Client: The target is a DUF960 domain-containing protein from Neobacillus: MFEKEKNRFVTRSVDSEVPIEIQVLIWDFIDELKEKRQSEMDYLQVFQLTIQDGVQVIINTQEEPLKEDCIKVTVPKNKMLSTRIWVMDDGNYSTMLFPSDY

The starting nanobody is: QVQLVESGGGLVQAGGSLRLSCAASGRTLSTYNMGWFRQAPGKEREFVAAIHRDFDITYYADSVKGRFTISRDNAKNTVYLQMNSLKPEDTAVYYCAAIRSFLLGRRVESADYWGQGTQVTVSS

Predicted structure:
Amino acid sequence: MFEKEKNRFVTRSVDSEVPIEIQVLIWDFIDELKEKRQSEMDYLQVFQLTIQDGVQVIINTQEEPLKEDCIKVTVPKNKMLSTRIWVMDDGNYSTMLFPSDY
Amino acid sequence: QVQLVESGGGLVQAGGSLRLSCAASGRTLSTYNMGWFRQAPGKEREFVAAIHRDFDITYYADSVKGRFTISRDNAKNTVYLQMNSLKPEDTAVYYCAAIRSFLLGRRVESADYWGQGTQVTVSS
Repeated sequence: MFEKEKNRFVTRSVDSEVPIEIQVLIWDFIDELKEKRQSEMDYLQVFQLTIQDGVQVIINTQEEPLKEDCIKVTVPKNKMLSTRIWVMDDGNYSTMLFPSDY
Repeated sequence: QVQLVESGGGLVQAGGSLRLSCAASGRTLSTYNMGWFRQAPGKEREFVAAIHRDFDITYYADSVKGRFTISRDNAKNTVYLQMNSLKPEDTAVYYCAAIRSFLLGRRVESADYWGQGTQVTVSS
């Protein structure tokens, strides 16, 4: 689930509106979550992005089983983003999308 | 062949500053994310800071946020750790590391290559 190579996509909206720095961070966070959660990784990963004290905060949640994780990273100020992003695995592909893209 | 050589360690009083350097060989900075780890006597090696290979993205351990800054100079093939407001608990051997995954690389077992280490001693 959420395999790293050649099976990861972003929607057109995400590609145009989300800086590459943030896209890379979300995929890196997926890699960490896969290793940590293993078989408990849910097919829908929710990312709440906020800016706190000049750093990019990314809060991840999944519903089944219920889990939450958070990272705080420094990116250039003009690349920081406040929004909600999903990453969904459909068995063959993983797609990064806005909830409105669904 | 990856070779990493740390320098800049030493003895400093609490509240002081040091700048560590990590000289990297060949194409290391264009191939790997770079990080700093430290190991105090009797403790396990722990993550300090990382800088992304391709982008201006950095990540810090909570214990050093706001005091330490990781940076790099690709022209000099060198990574730096600026350490300000040093505390006695910062006393450790500091290691430069080459790591493939930016976030997973916070784990000691995920580092691909290590330098020899440089001693930092902070006196009260």

Consultant: The structures and binding effects here may be plausible, but all are computed, not measured.

Client: Numbering each chain sequentially, the first trial is Leu104Ile + Arg106Tyr in the binder's CDR3 loop. What do they touch, and what happens?

Consultant: Leu104 lies against target Asp31, Glu32 and Glu35, and Arg106 forms a salt bridge with Glu32. The pair is predicted to impair binding. Ile104 meets target Phe29, Glu32 and Leu33, but Tyr106 finds no lasting partner, and binder Arg107 loses its bridge to Glu35. The lost charge pairs may be the cost.

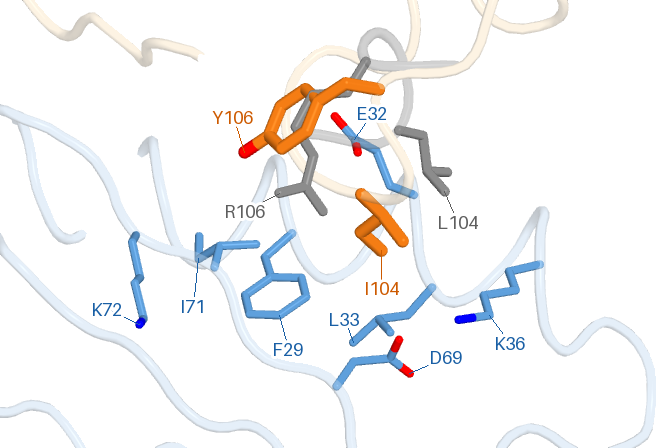
Leu104Ile + Arg106Tyr near target Phe29, Glu32 and Leu33, with the old binder laid onto the new pose, old side chains gray, new ones orange and target residues blue. Dashes in these pictures mark polar contacts in a single prediction; a bond that most other predictions lack is treated as absent in the text.

Client: What about Arg106Tyr alone, replacing that partner of target Glu32?

Consultant: It is predicted to be deleterious. Tyrosine again makes no stable contact, suggesting that a positive charge suits this acidic helix better. The starting design stays.

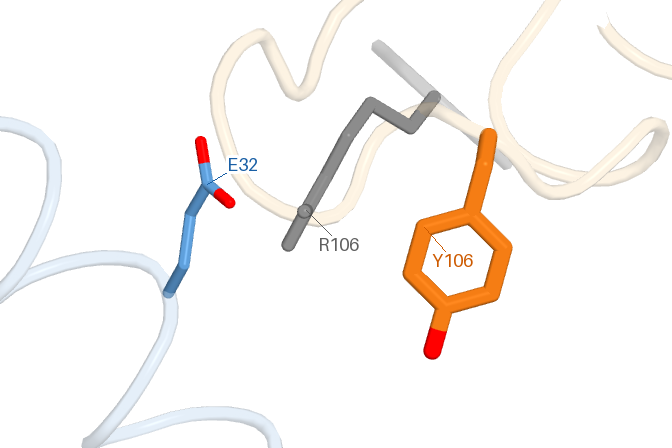
Arg106Tyr with target Glu32.

Client: Next is Leu103Ile + Arg107Ser. Binder Leu103 touches target Asp28 and Phe29, and Arg107 pairs with Glu35.

Consultant: Together they are predicted to improve binding, and both carry forward. Ser107 gives up the bridge, but Ile103 adds target Glu32 and Ile71 to its contacts, with a backbone hydrogen bond to Glu32. In CDR2, binder His52 gains a hydrogen bond and Arg53 a salt bridge to target Asp28. A better-seated loop may explain the gain, though neither replacement is tested alone.

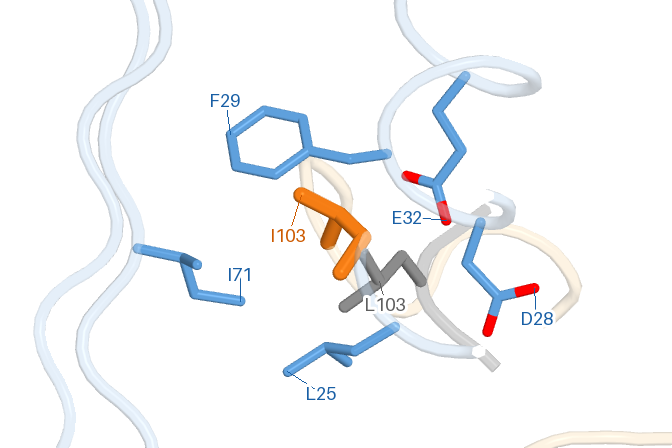
Leu103Ile among target Asp28, Phe29, Glu32 and Ile71.

Client: How does Phe55Ile compare with the best design so far? That CDR2 ring covers target Ile20, Glu21 and Val24.

Consultant: Predicted binding is impaired, so phenylalanine stays. Isoleucine keeps Glu21 and Val24 but misses Ile20, probably being too small to span the patch.

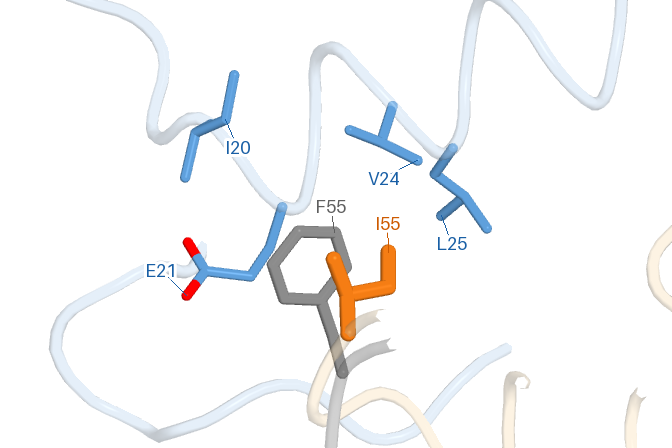
Phe55Ile beside target Ile20, Glu21 and Val24.

Client: And Phe55Pro + Phe102Asn? Besides that same ring, this replaces CDR3's Phe102, which touches target Leu25 and bonds to Glu32 through its backbone.

Consultant: This is predicted to be strongly deleterious, and the binder has no reliable placement. Losing both rings presumably removes much nonpolar contact, and proline may strain CDR2, but their effects cannot be separated.

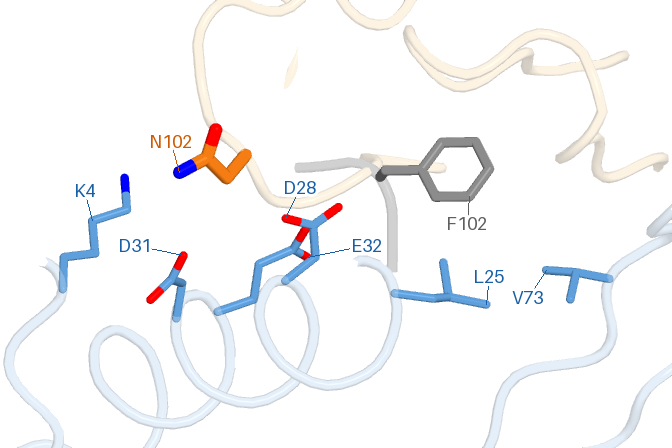
Phe102Asn near target Leu25, Asp28 and Glu32, with the variant laid onto the earlier design's pose.

Client: Binder Arg53 pairs with target Asp28. What does Arg53Phe do?

Consultant: It is predicted to impair binding severely. The ring finds no steady partner, and binder Phe102 leaves target Leu25. The salt bridge looks like an anchor that an uncharged ring cannot supply.

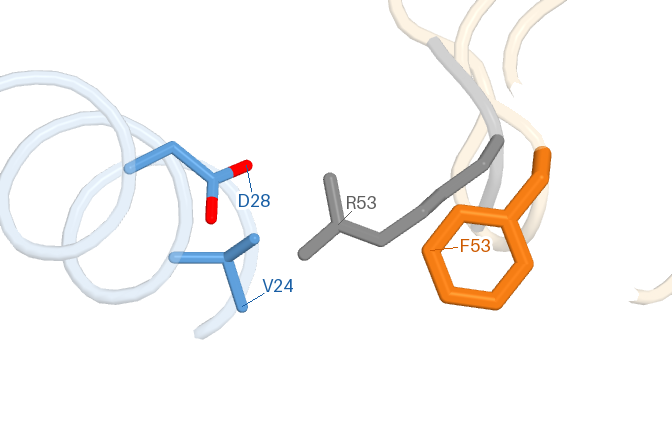
Arg53Phe near target Val24 and Asp28.

Client: What about Leu104Arg? Binder Leu104 now touches target Glu32, Leu33, Lys36 and Asp69, with a backbone hydrogen bond to Glu32.

Consultant: The predicted effect is strongly deleterious, with no dependable pose. Despite the nearby acids, this spot seems to want a nonpolar group against Leu33 and the hydrocarbon part of Lys36, whose charge may also repel arginine.

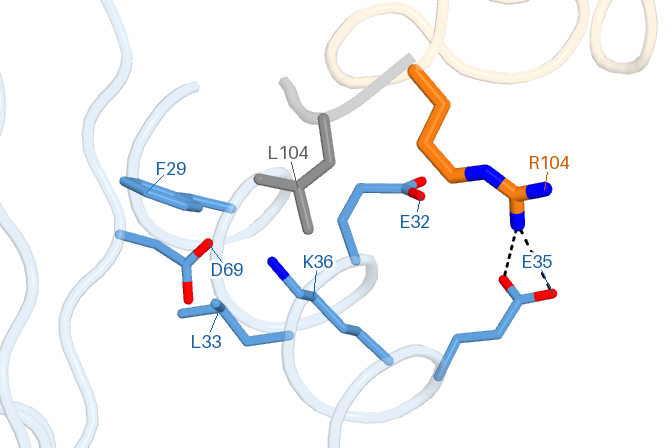
Leu104Arg among target Glu32, Leu33, Lys36 and Asp69.

Client: Then comes Ile57Glu in CDR2, where isoleucine contacts target Glu21, Leu25, Val73 and Val75.

Consultant: Binding is predicted to be greatly impaired, and the complex cannot be modelled with confidence. Glutamate would probably bury a charge among nonpolar side chains, close to the like charge of Glu21.

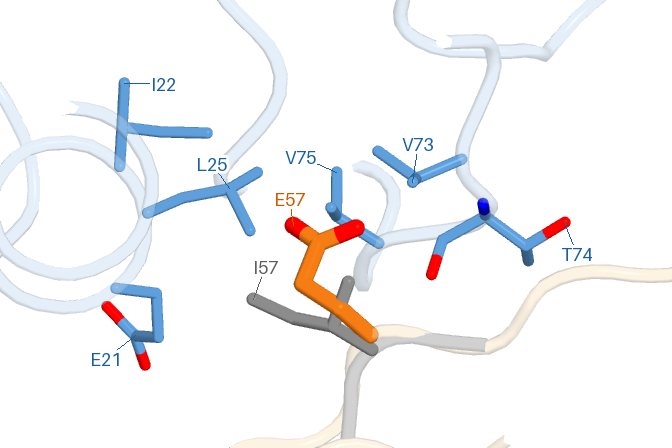
Ile57Glu near target Glu21, Leu25, Val73 and Val75, with the variant laid onto the earlier design's pose.

Client: And Asp56Glu + Ile103Leu? Binder Asp56 only grazes target Thr74, Val75 and Pro76, while Ile103 sits against Asp28, Phe29, Glu32 and Ile71.

Consultant: The combination is predicted to be deleterious. Glu56 reaches target Pro76, and Leu103 keeps isoleucine's contacts while adding Leu25, although binder Leu104 loses Asp69. These contacts do not readily explain the decline.

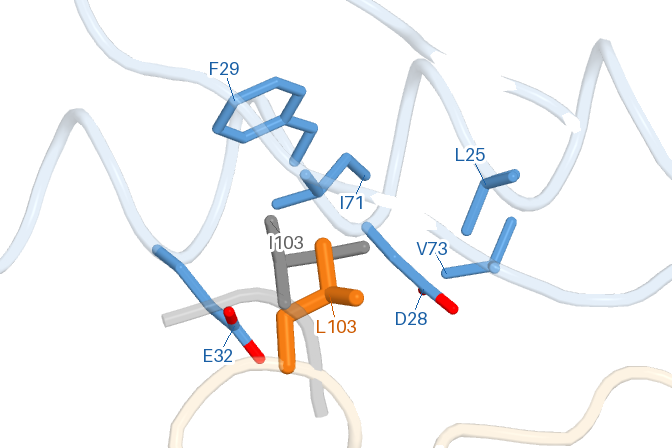
Ile103Leu among target Leu25, Asp28, Phe29, Glu32 and Ile71.

Client: Binder Tyr59, in CDR2, rests on target Val73. How does Tyr59Leu fare?

Consultant: It is predicted to be neutral, and tyrosine is retained. Leucine touches both Ile71 and Val73 on the target's strand, so an aromatic ring appears unnecessary.

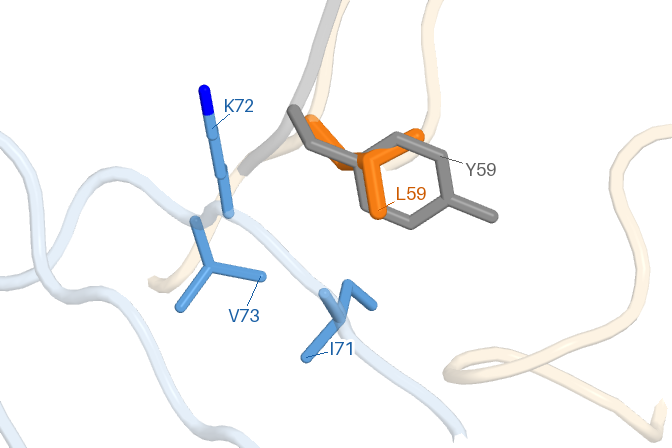
Tyr59Leu beside target Ile71, Lys72 and Val73.

Client: What of Ile57His + Tyr59Val, replacing the binder's contacts with target Glu21, Leu25, Val73 and Val75?

Consultant: They are predicted to impair binding heavily, leaving no trustworthy pose. Polar histidine may suit that greasy site poorly, as glutamate seems to, but the short valine could also contribute.

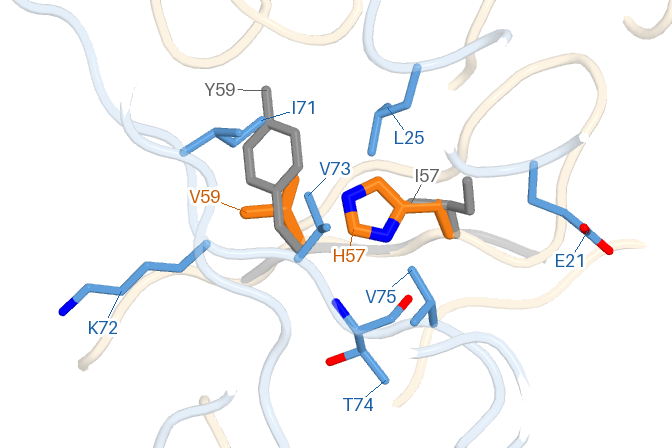
Ile57His + Tyr59Val near target Leu25, Ile71, Val73 and Val75, with the variant laid onto the earlier design's pose.

Client: Next is Ile103Leu + Leu104Asp. Both original binder residues bond to target Glu32 through the backbone, with Ile103 by Phe29 and Leu104 by Leu33.

Consultant: The prediction is strongly deleterious. Asp104 sits near target Glu32 and Glu35, and the backbone bonds to Glu32 vanish, as do the links from binder His52 and Arg53 to Asp28. Charge repulsion plausibly unseats the loop, and a bridge from binder Arg106 to Glu32 does not compensate.

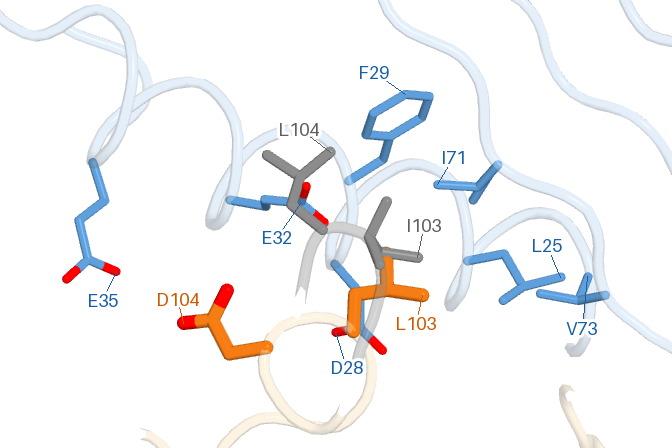
Ile103Leu + Leu104Asp near target Phe29, Glu32 and Glu35.

Client: And Arg100Lys in CDR3, where arginine just brushes target Glu32?

Consultant: A neutral effect is predicted, so arginine stays. Lysine is equally peripheral and keeps the charge, which likely explains why little changes.

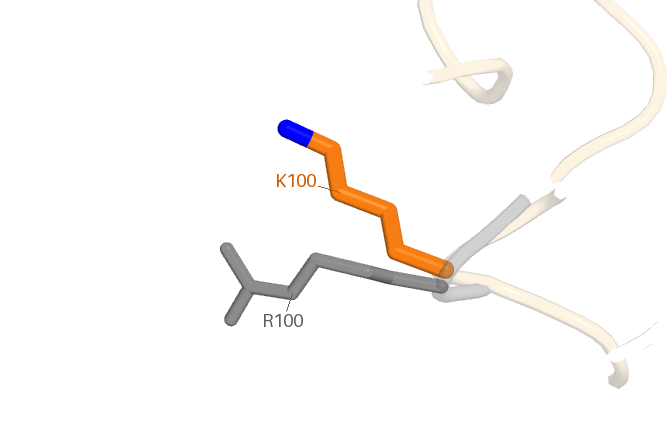
Arg100Lys, with no target residue close enough to be drawn.

Client: What does Leu104Gly do, removing the side chain that meets target Glu32, Leu33, Lys36 and Asp69?

Consultant: It is predicted to impair binding sharply. Glycine hardly reaches Glu32, the backbone bonds from binder residues 102 to 104 disappear, and Arg53 loses target Asp28. The leucine side chain apparently steadies its neighbours too.

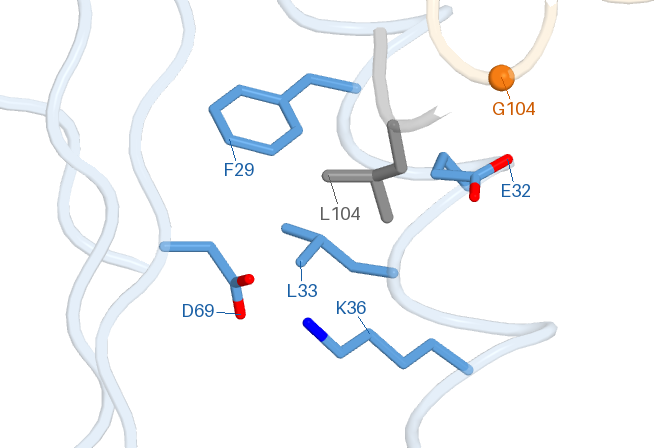
Leu104Gly near target Glu32, Leu33, Lys36 and Asp69.

Client: And Leu104Asp alone, at that same site by target Glu32 and Leu33?

Consultant: It is predicted to be highly deleterious. Aspartate puts its charge beside Glu32, and the same backbone bonds and salt bridge are lost. Since glycine does this too, missing nonpolar bulk may matter as much as repulsion.

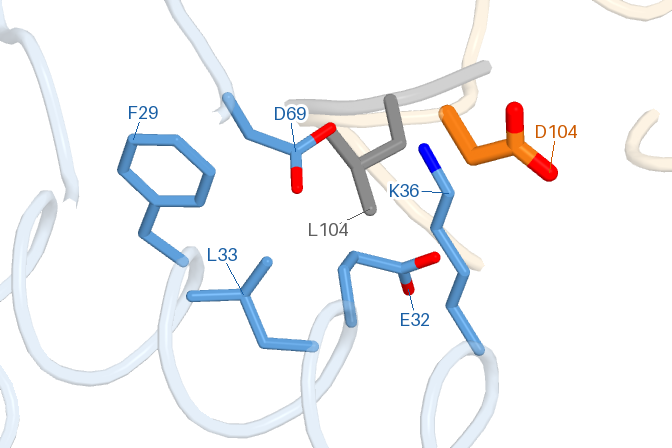
Leu104Asp near target Phe29, Glu32, Leu33 and Lys36.

Client: Binder Ser101, in CDR3, makes only glancing contact with target Glu32. What about Ser101Arg?

Consultant: This replacement is predicted to be beneficial and joins the best design so far. Arginine lies along Glu32 and forms a salt bridge with target Glu35. Its reach and charge seem to suit the acidic helix, even though binder Leu104 loses Leu33 and Asp69.

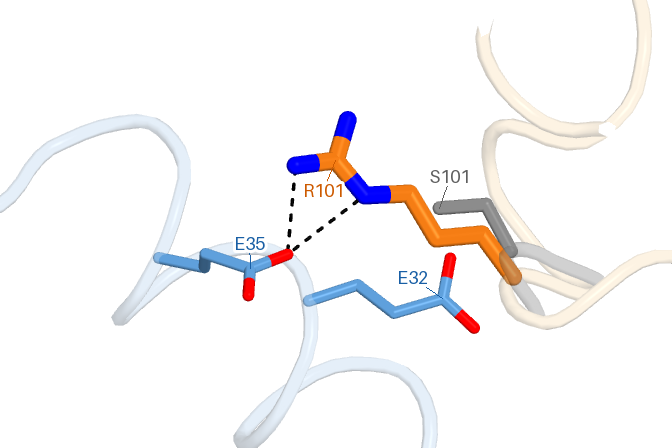
Ser101Arg with target Glu32 and Glu35.

Client: Then Arg101Glu + Phe102Leu? Binder Arg101 holds target Glu35, and Phe102 touches Leu25 and Ile71.

Consultant: Predicted binding is badly impaired. Glu101 faces like charges at target Glu32 and Glu35, while Leu102 keeps its backbone bond but loses the ring's contacts. Either change could be responsible.

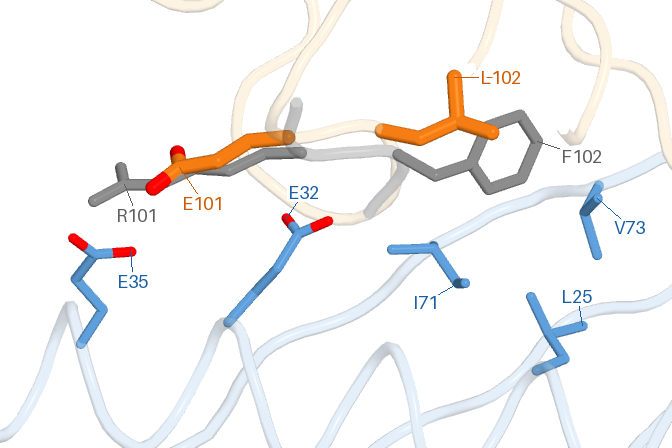
Arg101Glu + Phe102Leu near target Leu25, Glu32, Glu35 and Ile71.

Client: What about Tyr59Phe? The binder's tyrosine now lies against target Ile71 and Val73.

Consultant: It is predicted to be strongly deleterious. The pose shifts, Phe59 has no persistent contact, and binder Ile57 and Leu104 lose target Glu21 and Lys36, respectively. Leucine also lacks the hydroxyl yet is tolerated in the earlier design, so the cause is unclear.

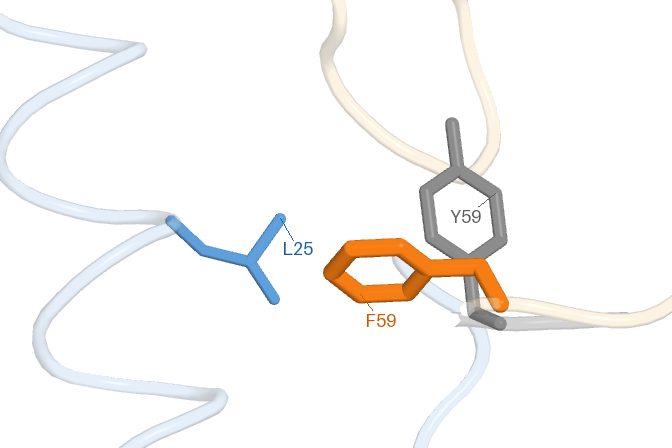
Tyr59Phe with target Leu25, the old binder laid onto the new pose.

Client: And Leu104Phe? Binder Leu104 currently touches target Glu32 and Lys36, with its backbone bonded to Glu32.

Consultant: Binding is predicted to improve, and the replacement is kept. Phenylalanine preserves those contacts and recovers target Leu33 and Asp69, while binder Ile103 gains Leu25. The larger nonpolar side chain probably fills the site more fully.

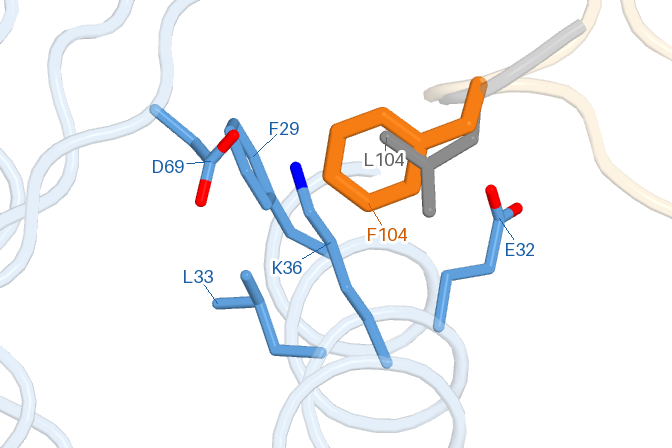
Leu104Phe among target Glu32, Leu33, Lys36 and Asp69.

Client: Which design is best overall?

Consultant: The one carrying Ser101Arg + Leu103Ile + Leu104Phe + Arg107Ser, which has a confidently modelled interface and is predicted to bind far better than the start: QVQLVESGGGLVQAGGSLRLSCAASGRTLSTYNMGWFRQAPGKEREFVAAIHRDFDITYYADSVKGRFTISRDNAKNTVYLQMNSLKPEDTAVYYCAAIRRFIFGRSVESADYWGQGTQVTVSS

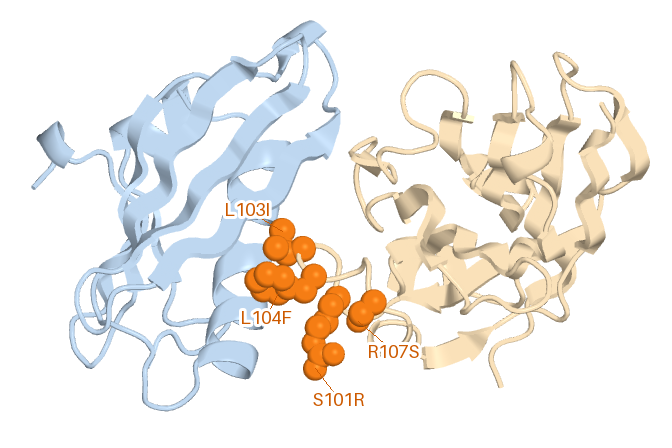
The final complex, with the target pale blue, the binder pale orange and side chains that differ from the start as orange spheres.

Client: So what does this target want from a binder?

Consultant: The predictions favor nonpolar contact flanked by well-placed positive charges. In CDR2, that means Phe55 over target Ile20 and Val24, Ile57 between Leu25, Val73 and Val75, and tyrosine or leucine at 59, beside the backbone pairing of binder Thr58 with target Thr74. Binder His52 and Arg53 hold target Asp28.

In CDR3, they favor Arg101 reaching target Glu35, followed by hydrophobic Phe102, Ile103 and Phe104, which cover target Leu25, Phe29, Leu33 and Ile71 while their backbone bonds to Glu32.

They argue against charge at binder positions 57 and 104, shrinking 55 or 104, phenylalanine at 53 or 59, tyrosine at 106, and probably an acid at 101 facing the target's glutamates.